The target is a Post-SET domain-containing protein from an Actinomycetes bacterium, possibly a single domain of it.

Target sequence: MTGRDEKPKPAERDLLSEVNAHVHAAARRFQGVEPEPDHWEFTCECGAPDCREAVSLTLAEYEAQRAAGQPVVAPGHRRHA

Starting nanobody (VHH), numbered sequentially along the chain: QVQLQESGGGLVQAGGSLRLSCAASGRTSSIRLMGWFRQAPGKEREFVAAIMVRNGNTKYVDSVKGRFTISRDNSKNTVYLEMNSLKPEDTAVYYCGAAKRLRVDYDEDRYYDYWGQGTQVTVSS

Computed backbone of the complex, before any changes:
């Protein structure tokens, strides 16, 4: 069992990334299959304790960031180690 | 700034129909989502329907599916709610809302940036 003494899943950034994955799936369902240029609101994944910034991306932009292994961050923000 | 004005409410017998309108004015190019909510006396405001501005995709609360239709006339910046087969439980003040950002929680009124003053719909038995 149990990864109880290690929590291999949710570091703070992993949780933010999971929130955004849920946003993406729900937005895809609402927007449909067409690649629309509409922007959807995602959560900044920088990890700063007081960051509450939203990040506006098309679904294609989000998918490209994920494919490149890049975090979704607000302008001027960066992922903290 | 955006202003929203609802119209088309009134008194109707059960089984009847009404068409609500919501005219948007001001800086309407920023709007990405429009929706209808309703509030019965003593209850919290509840989601009824929403429409994405650019592609026209719609969402409805289950209790109105098949009876209500949300639509939009982009040239007039106007959203409509056609309500058919009305029931007494549809009695409420209906509010038009507009949001500048697309959010997946479109059924929560706190994410809408602009609101109209509401129009009363009363369905008698």
């Amino acid at each position: 069992m149990t990864g109880r003494d290690e929590k291999p899943k949710p570091a703070e950034r992993d949780l933010l990334s999971e929130v955004n994955a849920h946003v993406h799936a729900a937005a895809r369902r609402f927007q449909g299959v067409e690649p629309e240029p509409d922007h959807w609101e995602f959560t900044c994944e920088c990890g700063a304790p007081d960051c509450r910034e939203a990040v506006s991306l098309t679904l294609a932009e989000y998918e490209a960031q994920r494919a490149a292994g890049q975090p979704v961050v607000a302008p001027g923000h960066r992922r903290h180690a | 700034q955006v202003q929203l004005q609802e119209s088309g409410g009134g008194l109707v017998q059960a089984g009847g129909s009404l068409r609500l309108s919501c005219a948007a004015s001001g800086r309407t190019s920023s709007i990405r989502l429009m929706g209808w909510f309703r509030q019965a006396p003593g209850k919290e405001r509840e989601f009824v329907a929403a429409i994405m501005v650019r592609n026209g995709n719609t969402k409805y609360v289950d209790s109105v599916k098949g009876r209500f239709t949300i639509s939009r006339d982009n040239s007039k910046n106007t959203v409509y709610l056609e309500m058919n087969s009305l029931k007494p439980e549809d009695t409420a003040v209906y509010y038009c809302g507009a949001a500048k950002r697309l959010r997946v929680d479109y059924d929560e009124d706190r994410y809408y940036d602009y609101w109209g003053q509401g129009t009363q719909v009363t369905v008698s038995s």

All structures and binding outcomes described here are computed predictions rather than measurements.

## Mutant 1

Leu102Arg, in the binder's CDR3, outperforms the starting design in silico. Leucine rests against target Asp38 and Trp40 and pairs its backbone with that of Glu41. Arginine keeps these contacts, adds a salt bridge to Glu34, and hydrogen-bonds to Gln31 and the backbone of Asp38 and His39. Binder Asn55 also gains a hydrogen bond to Glu34, while binder Arg103 loses its salt bridge to target Glu41. A long, cationic hydrogen-bond donor appears to suit this acidic loop. The mutant becomes the reference.

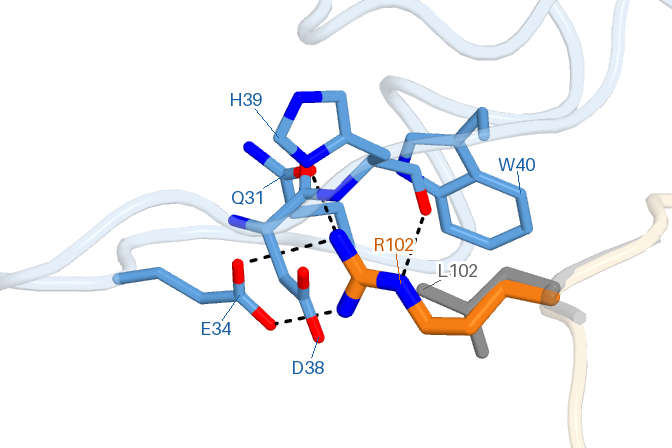
Leu102Arg beside target Gln31, Glu34, Asp38, His39 and Trp40, with the old side chain gray, the new one orange and target residues blue. Dashes in these pictures mark polar contacts in a single prediction; the discussion ignores those that don't recur across predictions.

## Mutant 2

Leu33Asp, in CDR1, is expected to reduce affinity sharply. Leucine lies against target Phe30, whereas the aspartate mutant cannot be placed reliably on the target. Burying a carboxylate beside an aromatic ring is probably costly.

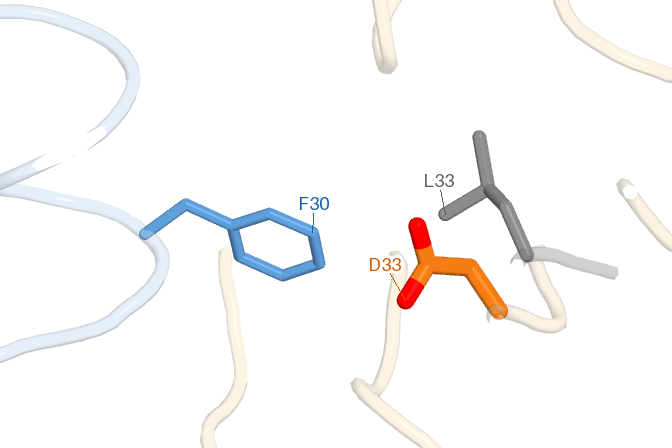
Leu33Asp next to target Phe30.

## Mutant 3

Arg54Lys in CDR2, with Arg101His and Arg103His in CDR3, ranks higher than the reference. Lys54 trades arginine's salt bridge with target Asp38 for contact with Glu34 and Glu36, including a hydrogen bond to the Glu36 backbone. Both histidines still touch target Glu41, although the salt bridge from position 101 disappears. Binder Arg102 also loses its hydrogen bonds to the target backbone at Asp38 and His39. These contacts do not readily explain the gain, and no single mutation can be credited. All three are carried forward.

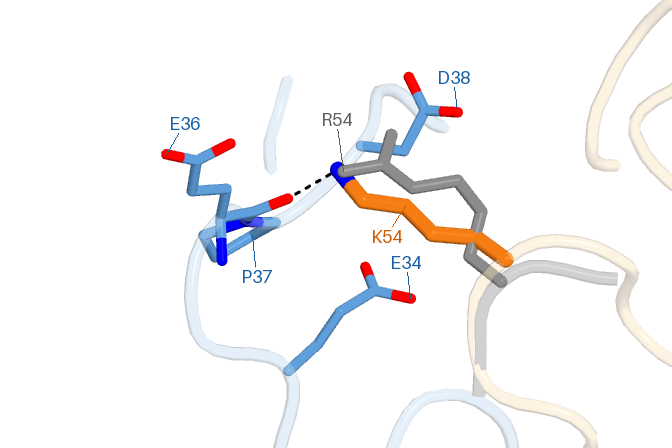
Arg54Lys with target Glu34, Glu36, Pro37 and Asp38.

## Mutant 4

The CDR3 mutation Arg102Trp underperforms badly in silico. Arginine bonds to target Gln31 and Glu34, but with tryptophan no credible complex emerges. Since uncharged leucine is tolerated here, the bulk and rigidity of the indole probably matter beyond the lost charge.

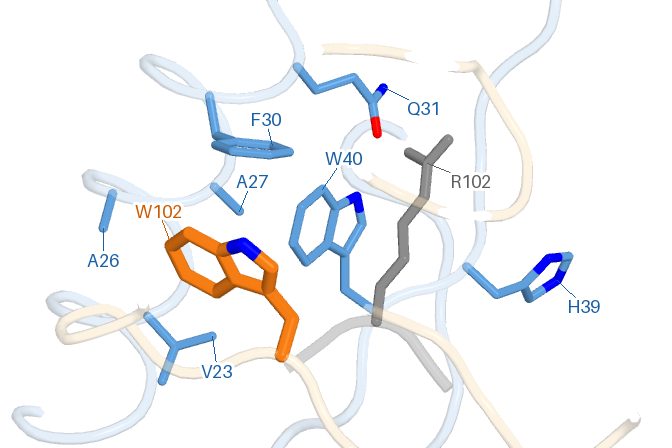
Arg102Trp near target Phe30, Gln31, His39 and Trp40.

## Mutant 5

Met52Leu, in CDR2, is expected to enhance affinity substantially. Methionine touches target Phe30, Gln31 and Trp40. Leucine contacts only the aromatic residues, and binder Arg102 gains a salt bridge to target Asp38. A shorter, less flexible hydrophobe may fit the rings better and leave room for the arginine. This mutant is the new reference.

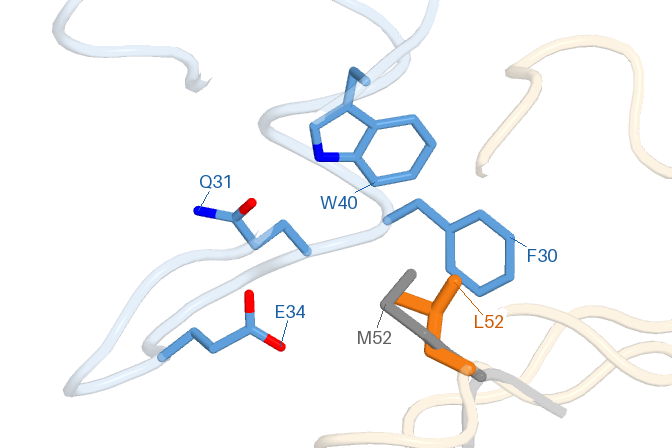
Met52Leu among target Phe30, Gln31, Glu34 and Trp40.

## Mutant 6

With Asn57Pro in CDR2, the design ranks far lower. Asparagine lies against target Phe30 and hydrogen-bonds to the backbone of Phe30 and Gln31, near the end of a helix. The mutant has no well-defined binding mode, plausibly because proline cannot donate hydrogen bonds and may distort the loop.

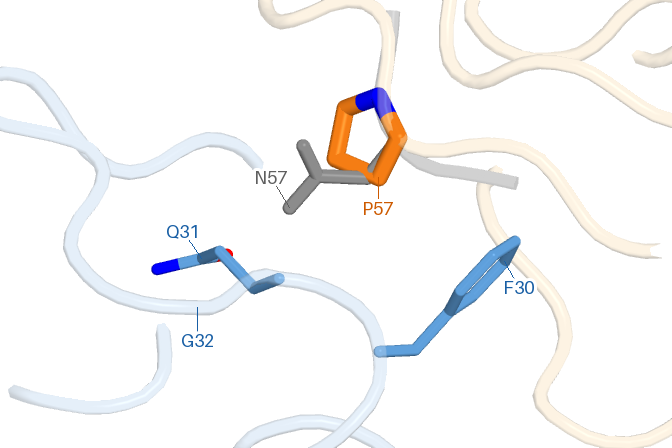
Asn57Pro alongside target Phe30, Gln31 and Gly32.

## Mutant 7

Arg32Ile in CDR1, with Ala50Gly and Leu52Val in CDR2, is expected to hurt considerably. In the reference, Arg32 forms a salt bridge with target Asp38, Ala50 grazes Phe30, and Leu52 meets Phe30 and Trp40. The mutant's placement is uncertain. Lost charge pairing and a hollow beside the rings could both contribute.

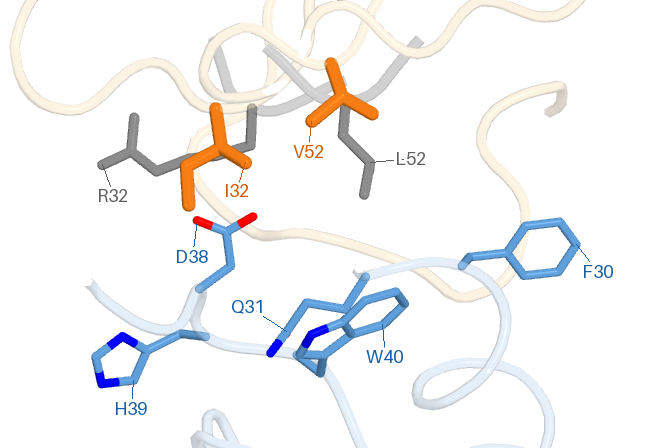
Leu52Val and Arg32Ile with target Phe30, Asp38 and Trp40.

## Mutant 8

Combining Leu52Phe and Asn57Met in CDR2 with Val104Trp in CDR3 gives a design that ranks far lower and docks unconvincingly. Valine nestles among target Val23, Ala26, Ala27 and Trp40, where tryptophan may be too large. Phenylalanine could likewise crowd Phe30, and methionine lacks the amide that bonds to the target backbone. Their separate effects are unresolved.

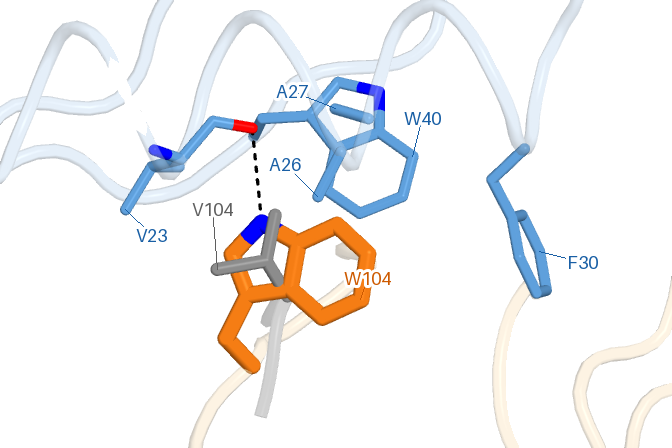
Val104Trp facing target Val23, Ala26, Ala27, Phe30 and Trp40.

## Mutant 9

Asn57Asp in CDR2, with Arg102Lys and Tyr106Ile in CDR3, strongly underperforms the reference in silico. No dependable complex is predicted. Aspartate cannot donate asparagine's hydrogen bonds to the target backbone, and isoleucine removes an aromatic partner of target Phe30. Lysine keeps the charge but may not engage target Gln31, Glu34 and Asp38 together as arginine does. Any of these could be responsible.

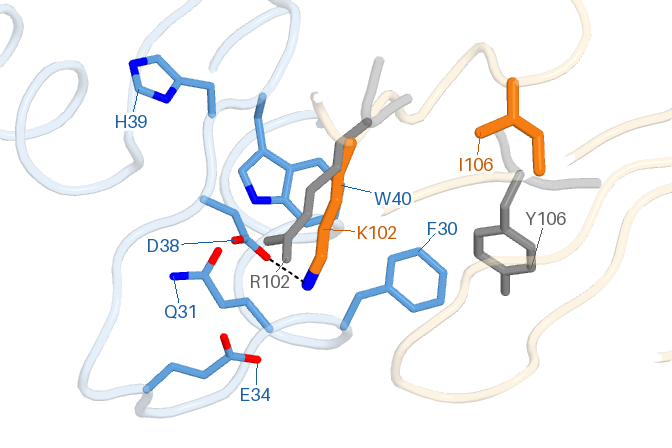
Arg102Lys and Tyr106Ile with target Phe30, Gln31, Glu34 and Asp38.

## Mutant 10

Asn55Tyr, in CDR2, is expected to reduce affinity. Asparagine hydrogen-bonds to target Glu34 and the Gln31 backbone. Tyrosine instead lies along Glu34 and Pro35 and bonds to the Glu36 backbone. Binder Lys54 gives up its close packing with target Glu34 and Glu36 but gains a salt bridge to the latter. The small amide's bonds seem more valuable than these replacements.

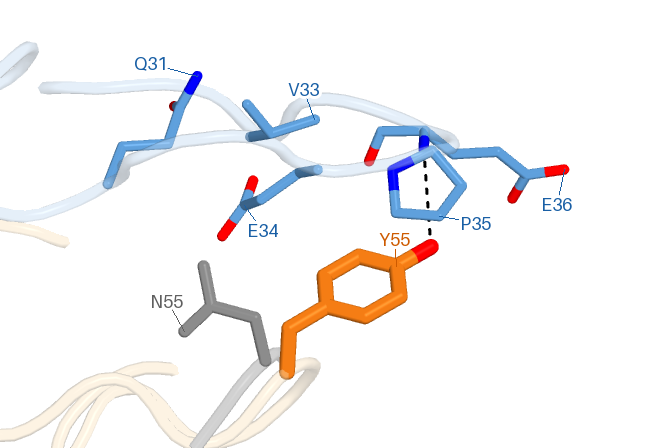
Asn55Tyr beside target Gln31, Glu34, Pro35 and Glu36.

## Mutant 11

A much lower ranking follows Leu52Pro in CDR2 together with Val104Ala and Tyr106His in CDR3. The original residues cover the target's nonpolar patch, from Val23 to Phe30 and Trp40, and the mutant finds no clear position on it. Smaller side chains probably leave the patch underfilled, and proline may strain CDR2, but the causes cannot be separated.

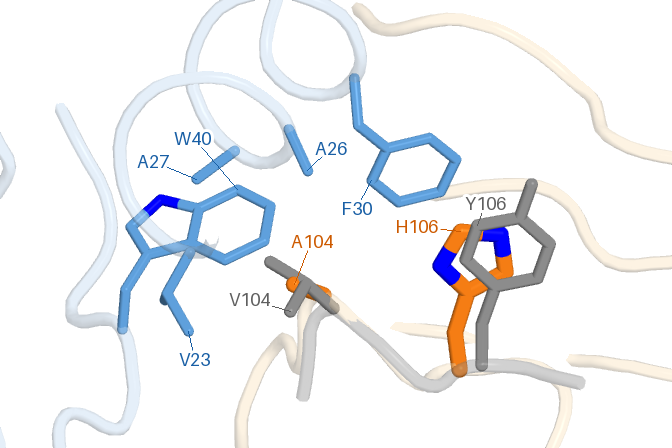
Val104Ala and Tyr106His with target Val23, Ala26, Ala27, Phe30 and Trp40.

## Mutant 12

Arg32Gln and Leu33Asp in CDR1, with Thr58Lys in CDR2, are expected to weaken binding greatly. The modelled complex is unreliable. Glutamine cannot keep the salt bridge to target Asp38, while Thr58 has only marginal contact with target Phe30 to lose. Leu33Asp alone has a similar effect in mutant 2, so little can be inferred about its companions.

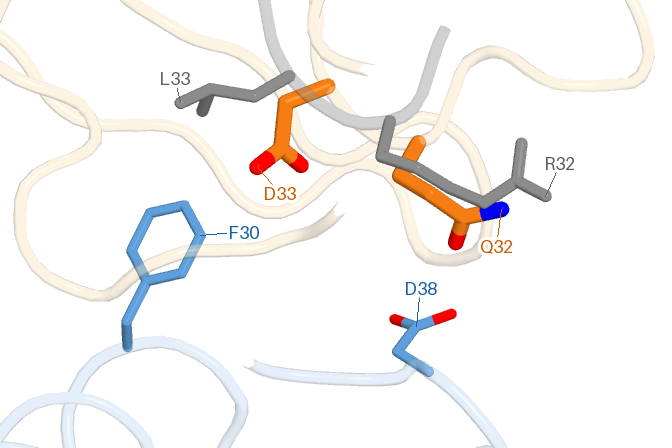
Arg32Gln and Leu33Asp near target Phe30 and Asp38.

## Mutant 13

Leu52Arg in CDR2, with Arg102Thr and His103Tyr in CDR3, ranks far below the reference. Its binding geometry is undetermined. Arginine puts a charge where leucine meets target Phe30 and Trp40, and threonine is probably too short to reach Glu34. Tyrosine replaces a histidine that touches target Glu41, with unknown individual effect.

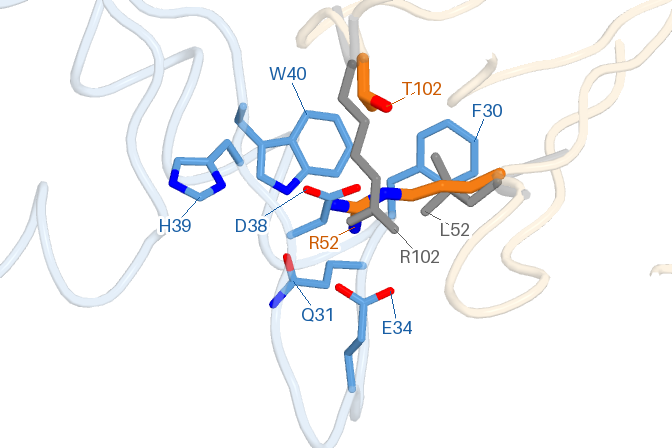
Arg102Thr and Leu52Arg, laid onto the earlier design's pose, with target Phe30, Glu34, Asp38 and Trp40.

## Mutant 14

On its own, Ala50Tyr in CDR2 is expected to hurt severely. Alanine only brushes target Phe30, yet tyrosine leaves no convincing bound arrangement. The light contact probably reflects a tight space with no room for another ring.

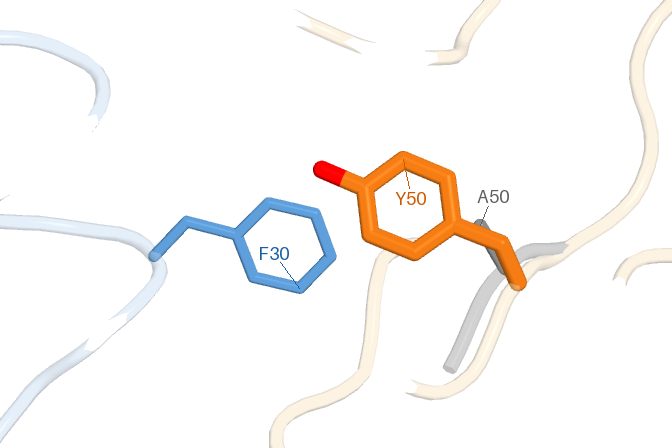
Ala50Tyr, laid onto the earlier design's pose, next to target Phe30.

## Mutant 15

Lys59Ala, in CDR2, ranks lower than the reference. Both side chains touch target Phe30, so the contacts offer no clear explanation. Lysine's longer hydrocarbon chain may cover more of the ring, or its charge may suit the acidic target.

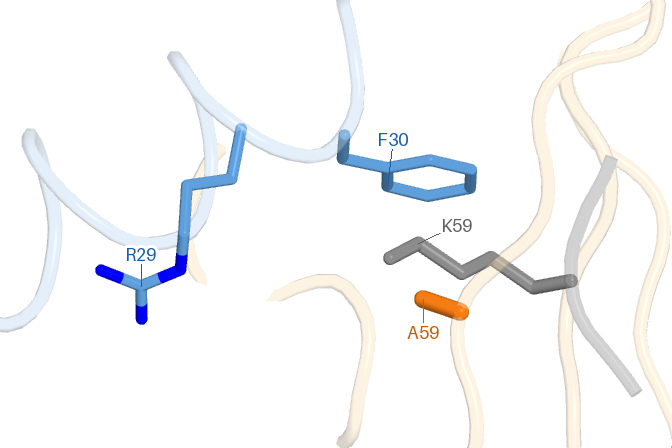
Lys59Ala beside target Arg29 and Phe30.

## Mutant 16

Leu52Asn and Asn55Gln in CDR2, with His101Tyr in CDR3, underperform by a wide margin in silico. The prediction settles on no trustworthy interface. Asparagine brings polarity against target Phe30 and Trp40, glutamine may overshoot the bonds to Gln31 and Glu34, and tyrosine adds bulk beside Glu41. None is tested alone.

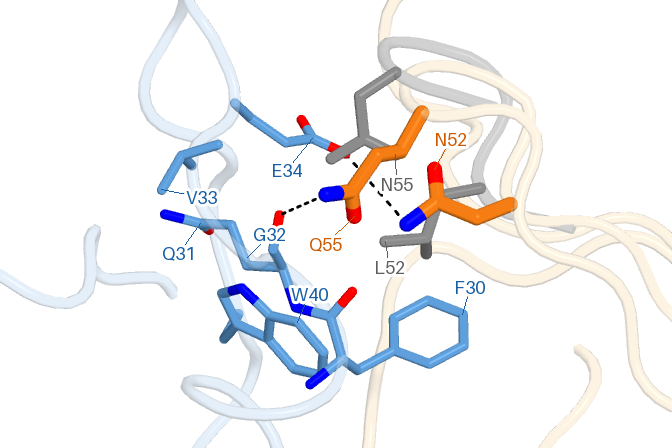
Asn55Gln and Leu52Asn with target Phe30, Gln31, Glu34 and Trp40.

## Mutant 17

Thr58Ile in CDR2, with Arg102Asn and Tyr106His in CDR3, is expected to reduce affinity markedly. Ile58 still skims target Phe30, and His106 still lies against it. Asn102 keeps the Trp40 contact and Glu41 backbone pairing, and hydrogen-bonds to Asp38 and the His39 backbone, but arginine's salt bridges and its bond to Gln31 vanish. Binder Lys54 shifts from target Glu34 toward Pro37 and Asp38, and binder Asn55 loses its hydrogen bond to Glu34. The weakened polar network is a plausible cause, though not an isolated one.

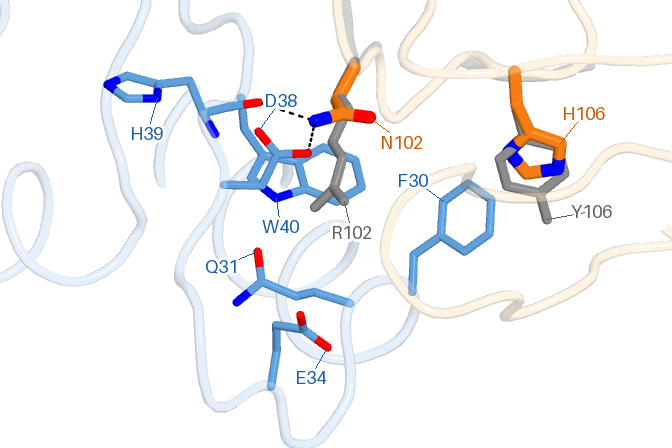
Arg102Asn and Tyr106His with target Phe30, Gln31, Glu34, Asp38 and Trp40.

## What the target favors

The best design is mutant 5, which carries Met52Leu, Arg54Lys, Arg101His, Leu102Arg and Arg103His. It ranks far higher than the starting design, and its interface is predicted with confidence.

Final sequence: QVQLQESGGGLVQAGGSLRLSCAASGRTSSIRLMGWFRQAPGKEREFVAAILVKNGNTKYVDSVKGRFTISRDNSKNTVYLEMNSLKPEDTAVYYCGAAKHRHVDYDEDRYYDYWGQGTQVTVSS

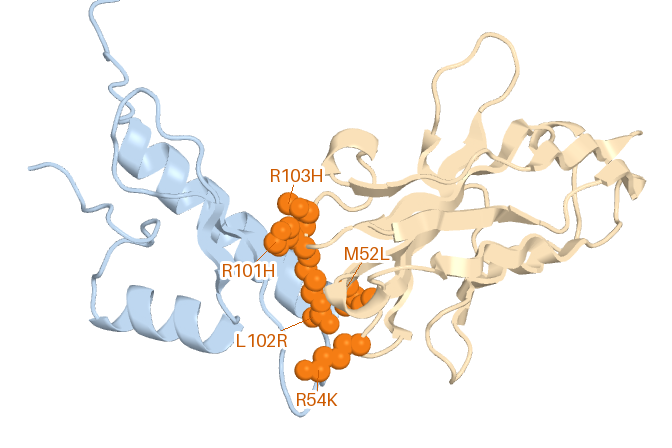
The whole final complex, with the target pale blue, the binder pale orange and side chains that differ from the start as orange spheres.

The predictions favor a close nonpolar fit around target Phe30 and Trp40. Binder Leu33, Leu52, Lys59 and Tyr106 surround Phe30, with a small residue at 50, while Val104 fills the space between the target helix and Trp40. Leucine is preferred over methionine at 52. Support for Val104 and Tyr106 rests on their contacts and on combined mutants.

Along the target's acidic loop, the predictions favor positive charge and well-placed hydrogen-bond donors. Binder Arg102 links target Gln31, Glu34 and Asp38 and pairs its backbone with Glu41, while binder Arg32 also engages Asp38. Binder Asn55 and Asn57 bond to the target backbone at the helix end, and Lys54 does so at Glu36. Histidines at 101 and 103 suffice beside target Glu41, so not every acidic residue needs a salt bridge.

The changes to avoid, on these predictions, are aspartate at 33, proline at 57, truncation of Lys59, and large aromatic side chains at 50, 55 or 102.